The starting design is a 119-residue nanobody that sits against the helices of a DUF2007 domain-containing protein from Rhodobacterales.

Target: MTMATTTIRIDYTALLDQFDRSRPDVVAEAIETALREDGIKAEASDIFSHIKIELPTSQLAAASAVLAELQVI

Starting nanobody: EVQLVESGGGLVQAGGSLRLSCAASGFTLSTFRTGWYRQAPGKQRVVVASINTKGRLYYPDSVKGRFTISRDNAKNTVYLQMNSLKPEDTAVYYCAKRENLGGRLTYHWGQGTQVTVSS

A model of the two together, with the target as the first chain:
């Protein structure tokens, strides 16, 4: 069975100043870890000028709450 | 100073129960995401239960229905009730507070308490 997935892309320029934009790999890892520790089957990576987050569409609402708590959105 | 002290570990037979306690000092436990993690020999430390600042709970499938996290705000203590224990639950159990500081997750860990489940 194929689960529908959602991709979220966050431009580095959209991150708040408190984030270390010189280490987007660290920011991506933190997002992935926080989502996974809440049971969201997410992958996050730094790609060119943005962070890409992939997750099951059914978990988007829960993921949005985690992302807001992290202040990435 | 921030401290987290786990207690309640021990040796128990399969099918048994244990209740772990984590007493926190130097901060208010309910204002941070807290959780229980475990680390078996040769394995990475993994979450087995968490509670966020709004009371939302999470358990991985491997322990869901058997483990229960709870928090007593008056005692500044978080608990892990472990039922129907299996030998695969054998590990050192840690409690931790987690916070996001500038896009980094920062953890404060307790010392750990050994749980050994014999067949």
């Amino acid at each position: 069975m194929t689960m529908a997935t959602t991709t979220i892309r966050i431009d580095y320029t959209a991150l708040l100043d408190q984030f270390d934009r010189s280490r987007p790999d660290v920011v991506a890892e933190a997002i992935e870890t926080a989502l996974r520790e809440d049971g969201i089957k997410a992958e996050a990576s730094d790609i060119f000028s943005h962070i890409k987050i992939e997750l099951p569409t059914s978990q988007l609402a829960a993921a949005s709450a985690v992302l807001a708590e992290l202040q990435v959105i | 100073e921030v401290q987290l002290v786990e207690s309640g570990g021990g040796l128990v037979q399969a099918g048994g129960s244990l209740r772990l306690s984590c007493a926190a000092s130097g901060f208010t436990l309910s204002t941070f995401r807290t959780g229980w993690y475990r680390q078996a020999p040769g394995k990475q430390r993994v979450v087995v239960a968490s509670i966020n600042t709004k009371g939302r709970l999470y358990y991985p499938d491997s322990v869901k229905g058997r483990f229960t996290i709870s928090r007593d705000n008056a005692k500044n203590t978080v608990y892990l009730q472990m039922n129907s224990l299996k030998p695969e639950d054998t590990a050192v159990y840690y409690c931790a507070k987690r916070e996001n500081l500038g896009g980094r997750l920062t953890y404060h860990w307790g010392q750990g308490t050994q749980v050994t489940v014999s067949s």

Numbering runs sequentially along each chain, with no antibody scheme. The binder's Y37 and V47 (framework), Y58 (CDR2), and R98 and Y107 (CDR3) gather around target E37. Its R33 (CDR1) and R56 (CDR2) form salt bridges with target D38, while CDR3 also reaches target V26, A30, T33, A34 and L70.

All structures and binding outcomes here are computed predictions, with no measurements behind them. Each variant mutates the running best, which at first is the starting nanobody.

## Variant 1

Problem: Binder Y58 lies against target E37, D38 and G39, while binder R98 touches target A34 and pairs with E37. Could Y58R/R98Y weaken the interaction?

Solution: Yes, it is predicted to weaken it greatly. No reliable binding arrangement emerges. Losing the salt bridge is a plausible cause, though either mutation could contribute.

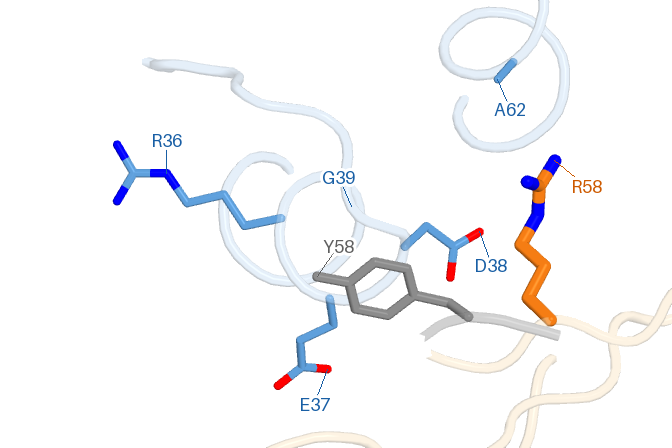
Y58R near target E37, D38 and G39, with the old side chain gray, the new one orange and target residues blue. Throughout, dashed lines are the polar contacts of just the one model drawn; the text counts only contacts that most of the models share.

## Variant 2

Problem: Binder K54, in CDR2, makes no consistent target contact. Would you expect K54D to help engagement?

Solution: Yes, it is predicted to help, and it becomes the running best. D54 only grazes target A65, but binder N52 gains a hydrogen bond to target D38. The charge reversal may act indirectly by settling the loop.

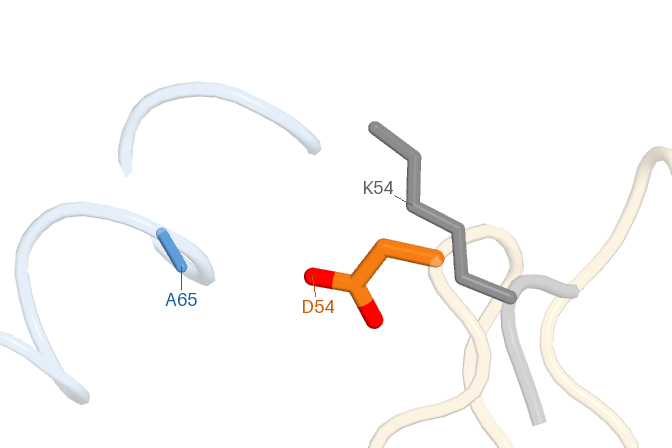
K54D beside target A65.

## Variant 3

Problem: Binder R98 pairs with target E37, and binder R104 rests on target V26. Does R98L/R104M reduce the binder's hold?

Solution: Yes, the predicted hold drops sharply, with no dependable placement on the target. Both replacements remove a positive charge, which probably matters more beside target E37.

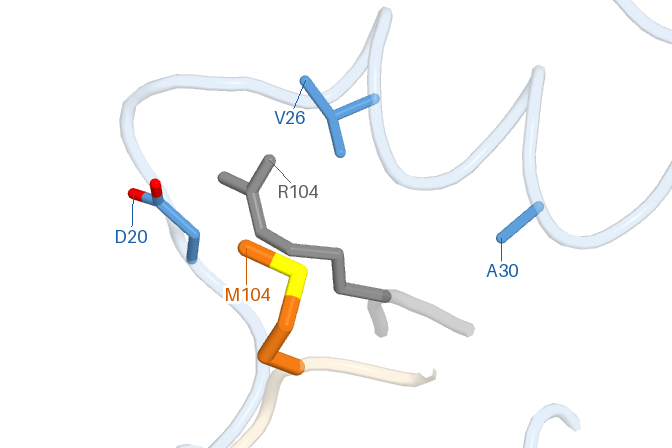
R104M overlaid on the earlier design's pose, near target D20, V26 and A30.

## Variant 4

Problem: Binder L105, in CDR3, nestles against target A30, T33 and A34. Claim: the L105T variant and the running best bind about equally. True or false?

Solution: False; predicted binding is far worse. T105 merely brushes target A34 and L70. Binder R33 trades target E37 for E69, and binder N52 loses its hydrogen bond. Threonine is probably too short and polar for this patch.

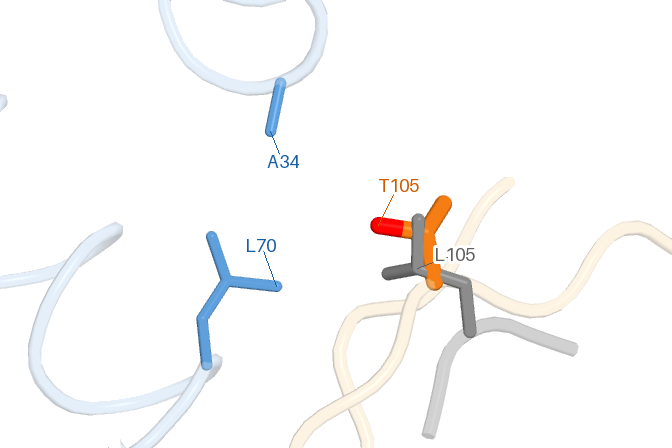
L105T near target A34 and L70, with the old binder overlaid on the new pose.

## Variant 5

Problem: In CDR3, binder N100 touches target L70 and hydrogen-bonds to its backbone, while binder R104 meets target V26. Could N100D/R104L weaken the interaction?

Solution: Yes, weaker binding is expected. D100 still touches target L70 but loses the hydrogen bond, and L104 only skims target V26 and A30. Aspartate lacks asparagine's side-chain hydrogen-bond donor, though either lost contact could explain the decline.

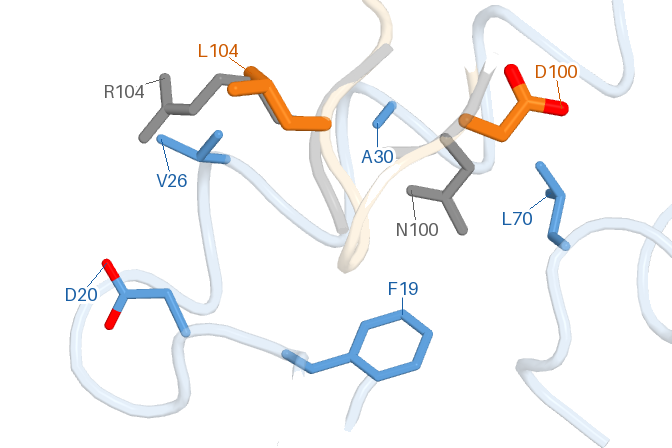
N100D/R104L with target V26, A30 and L70.

## Variant 6

Problem: Binder N52, in CDR2, hydrogen-bonds to target D38, as binder N100 does to the backbone of target L70. Would you expect N52Y/N100D to help engagement?

Solution: No, it is predicted to hinder it. Y52 keeps the bond to target D38 and touches E69, but D100 loses its backbone bond, as does binder R33 with target E37. Those losses may outweigh the ring's added contact.

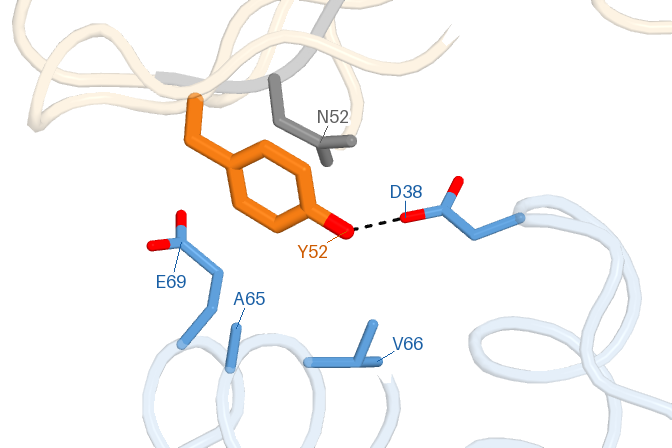
N52Y among target D38, A65, V66 and E69.

## Variant 7

Problem: Binder R98 lies over target A34 and forms a salt bridge with E37. Does R98Y alone reduce the hold?

Solution: Yes, the modelled hold is greatly reduced, and no convincing complex forms. This mutation needs no help from Y58R to do harm, probably because neutral tyrosine cannot balance the glutamate's charge.

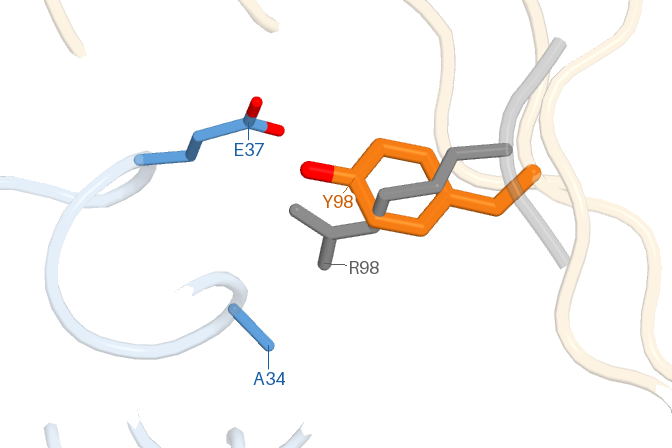
R98Y overlaid on the earlier design's pose, beside target A34 and E37.

## Variant 8

Problem: Binder Y58 covers target E37 through G39, and binder L105 covers target A30, T33 and A34. Claim: Y58R/L105M leaves binding about the same. True or false?

Solution: False; predicted binding is worse. The nanobody shifts, with R58 hydrogen-bonding to the backbone of target D38 and M105 meeting target A34, E69 and L70. Binder R56 loses its salt bridge. The shifted fit seems poorer, but neither mutation can be singled out.

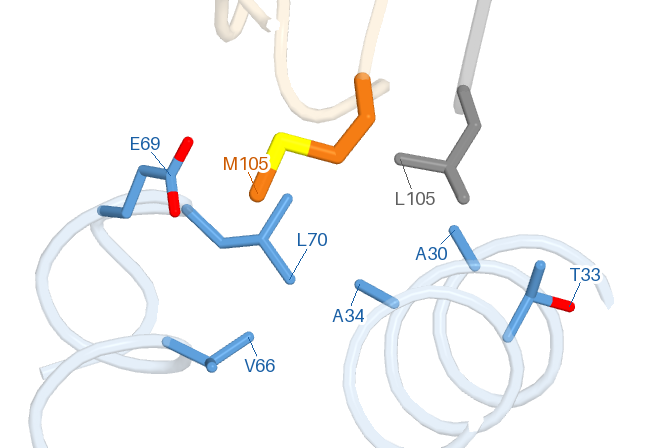
L105M among target A30, T33, A34, E69 and L70.

## Variant 9

Problem: In CDR2, binder S50 lightly contacts target E37 and D38, and binder N52 hydrogen-bonds to the latter. Could S50D/N52D weaken the interaction?

Solution: Yes, a large loss is predicted, with no trustworthy docked arrangement. Two new carboxylates facing this acidic patch probably repel it.

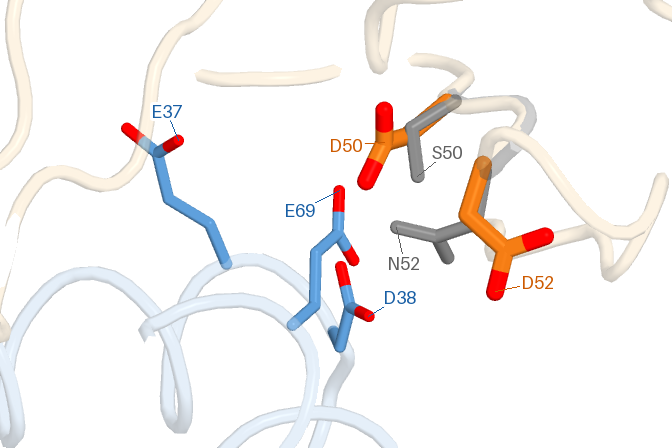
S50D/N52D overlaid on the earlier design's pose, near target E37, D38 and E69.

## Variant 10

Problem: Binder R98 offers surface contact to target A34 and charge to target E37. Would you expect R98W to help engagement?

Solution: No, computed engagement is far poorer, and the binder's placement becomes uncertain. Tryptophan has plenty of surface, but that apparently cannot replace a salt bridge.

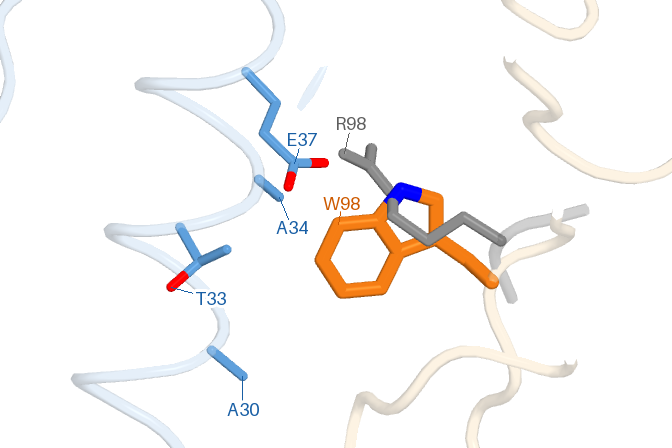
R98W with target A30, T33, A34 and E37.

## Variant 11

Problem: Binder R56 pairs with target D38, and binder Y58 lies along target E37 through G39. Does R56N/Y58F reduce the hold?

Solution: Yes, the predicted hold is reduced. F58 preserves the ring's contacts, but N56 has no steady partner and binder N52 loses its bond to target D38. The missing salt bridge is the likelier cause, though it is not tested alone.

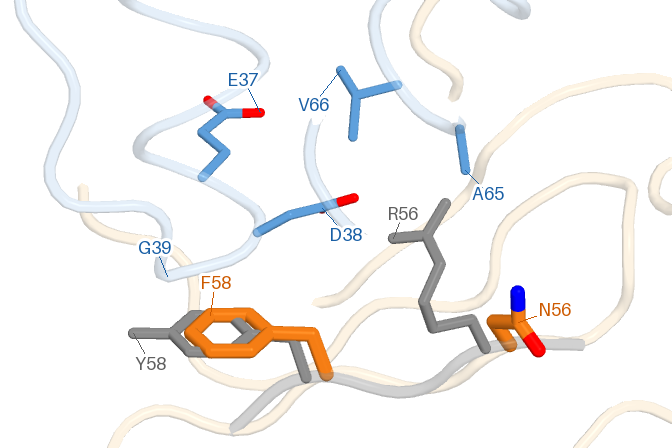
R56N/Y58F near target E37, D38, G39 and A65.

## Variant 12

Problem: Binder R98 and Y107 both meet target E37, through a salt bridge and a hydrogen bond respectively. Claim: the R98S/Y107V variant and the running best bind about equally. True or false?

Solution: False; the variant is predicted to bind far worse and finds no clear seat. Both new side chains are probably too short to reach the glutamate.

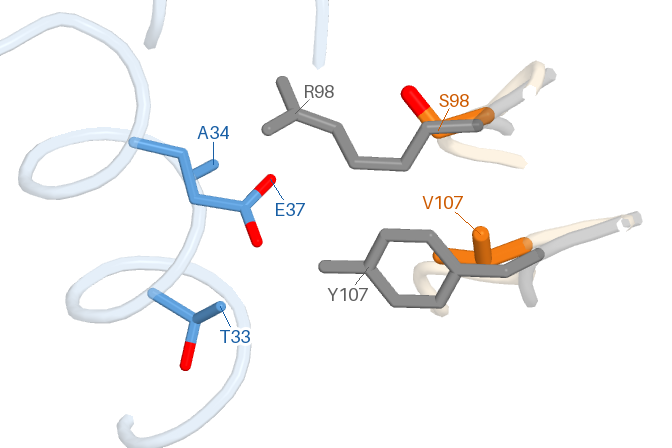
R98S/Y107V overlaid on the earlier design's pose, beside target T33, A34 and E37.

## Variant 13

Problem: Binder N52 makes a hydrogen bond to target D38. Could N52F weaken the interaction?

Solution: Yes, severe weakening is expected. F52 settles against target A65 and V66, the nanobody moves, and binder R33 and Y37 lose their polar bonds to target E37. A bulky ring with no hydrogen-bonding group may pull the interface out of register.

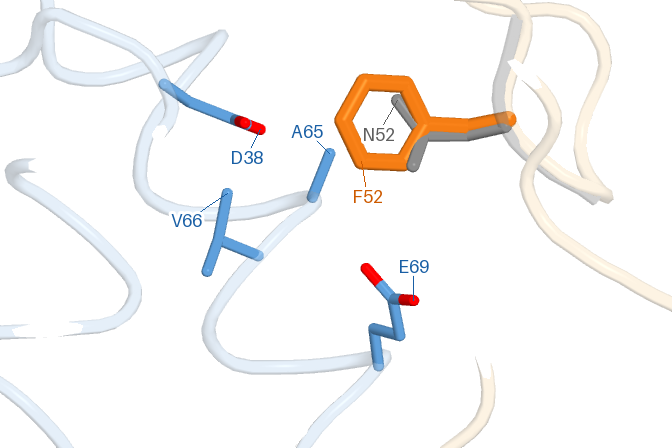
N52F near target D38, A65 and V66, with the old binder overlaid on the new pose.

## Variant 14

Problem: In the running best, binder R33 forms salt bridges with target E37 and D38 and hydrogen-bonds to the E37 backbone. Would you expect R33N to help engagement?

Solution: No, it is predicted to hinder it badly, leaving no well-defined complex. Short, neutral asparagine presumably cannot span two acidic side chains as arginine does.

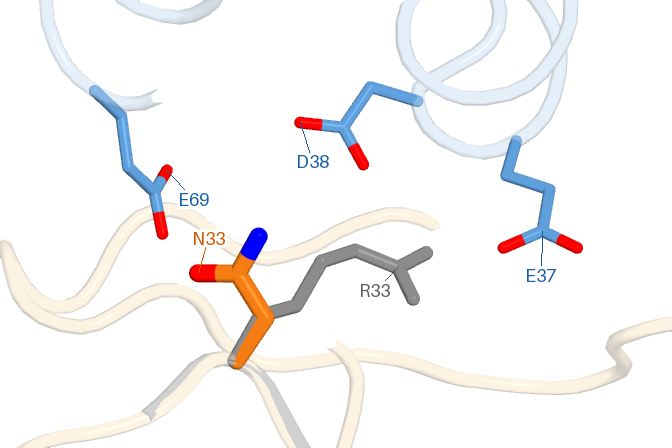
R33N overlaid on the earlier design's pose, near target E37, D38 and E69.

## Variant 15

Problem: Binder Y58 rests on target E37 through G39, and binder N100 bonds to the backbone of target L70. Does Y58K/N100L reduce the hold?

Solution: No, the predicted hold becomes firmer, making this the running best. L100 sits against target F19 and L70, while K58 only grazes target D38 and A62. Binder N52 switches from target D38 to E69, and binder R56 loses its salt bridge. The added hydrophobic contact may outweigh the lost polar bonds, but this pair alone cannot establish that.

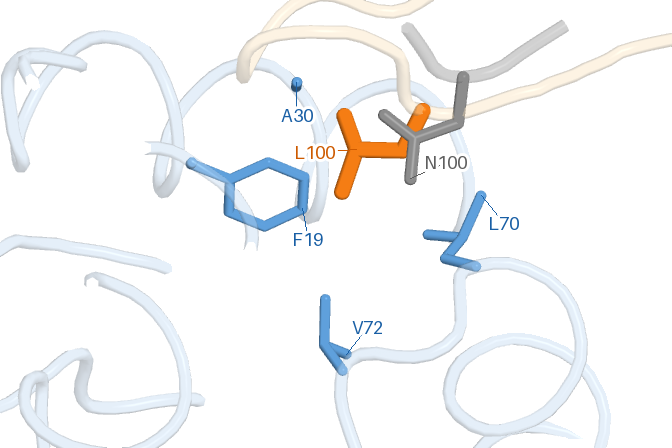
N100L among target F19, A30, L70 and V72.

## Variant 16

Problem: Binder K58 makes only glancing contact with target D38 and A62. Could the reversal K58Y weaken the interaction?

Solution: Unlikely; predicted binding stays similar, and the running best keeps K58. Y58 regains its contacts with target E37 through G39 to no clear benefit. Since either residue serves, the preceding gain probably belongs to N100L.

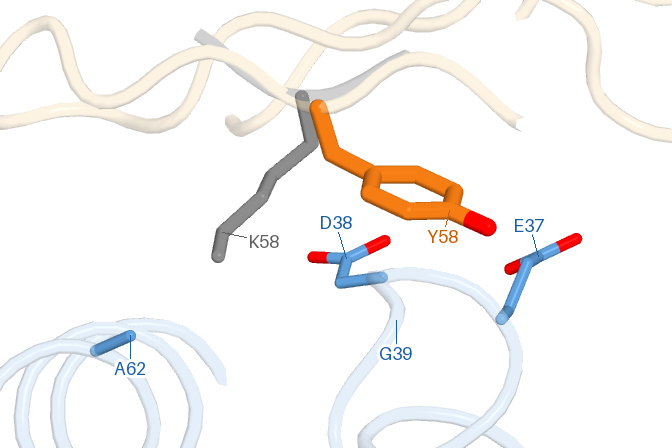
K58Y beside target E37, D38, G39 and A62.

## Variant 17

Problem: In CDR3, binder L100 contacts target F19 and L70, while binder G103 skims target F19, S22, V26, V27 and A30. Claim: L100F/G103L leaves binding about the same. True or false?

Solution: False; modelled binding is worse. F100 adds target V27, A30 and V72, and L103 meets target D20, R23 and V26, but binder R104 loses its contact there. The combined bulk may crowd the loop; the contacts alone do not settle it.

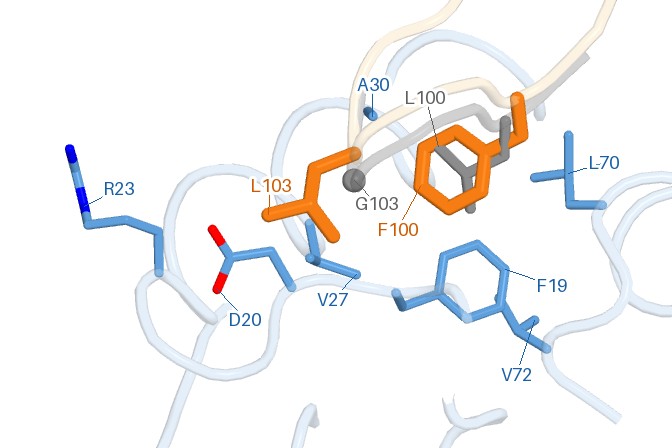
L100F/G103L with target F19, D20, R23, V27 and L70.

## Variant 18

Problem: Binder N52 now touches and hydrogen-bonds to target E69. Would you expect N52Y to help engagement?

Solution: No, it is predicted to hinder it. Y52 bonds to target D38 and leans on A65 and V66. However, binder R33 loses its salt bridge to target E37, and binder R98 its bond to the backbone of target A34. Again, a ring here seems to disturb nearby contacts.

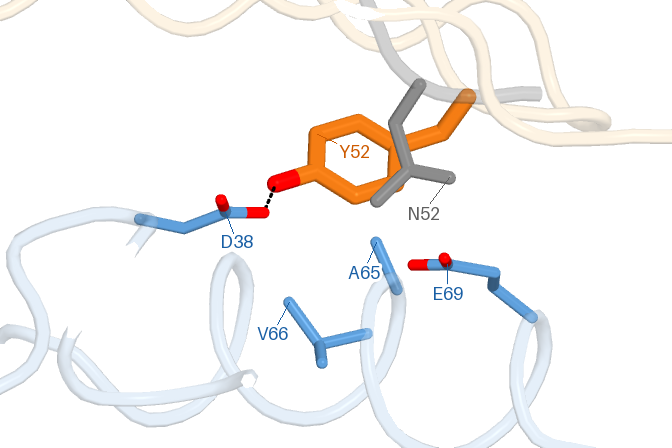
N52Y beside target D38, A65, V66 and E69.

## What this target wants

The overall best is variant 15, carrying K54D/Y58K/N100L. It is predicted to bind far better than the start, with moderate confidence in the modelled interface.

Final nanobody: EVQLVESGGGLVQAGGSLRLSCAASGFTLSTFRTGWYRQAPGKQRVVVASINTDGRLKYPDSVKGRFTISRDNAKNTVYLQMNSLKPEDTAVYYCAKRELLGGRLTYHWGQGTQVTVSS

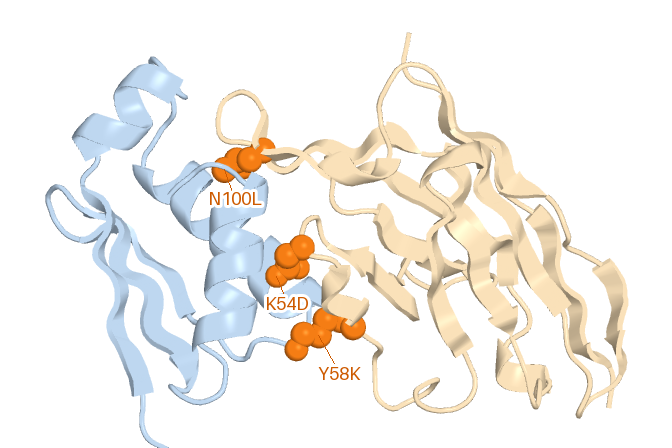
The final complex, with the target pale blue, the binder pale orange and the side chains changed by K54D/Y58K/N100L as orange spheres.

Above all, the predictions favor long, positively charged side chains facing target E37, D38 and E69. Binder R33 and R98 fill that role, and every variant replacing either fares far worse. Binder Y37 and Y107 add hydrogen bonds to target E37, with binder V47 alongside, though none of these is tested alone.

Next to this acidic patch, they favor medium-sized hydrophobic side chains: leucine at binder position 100 against target F19 and L70, and at binder position 105 against target T33 and A34. In the binder's CDR2, compact, neutral asparagine suits position 52, aspartate beats lysine at 54, and position 58 accepts lysine or tyrosine.

On the binder side, the predictions argue against rings at 52, paired acids at 50 and 52, threonine at 105, and added bulk at 100 and 103 together. Extra contacts seem to be worth little when they unsettle the network around target E37.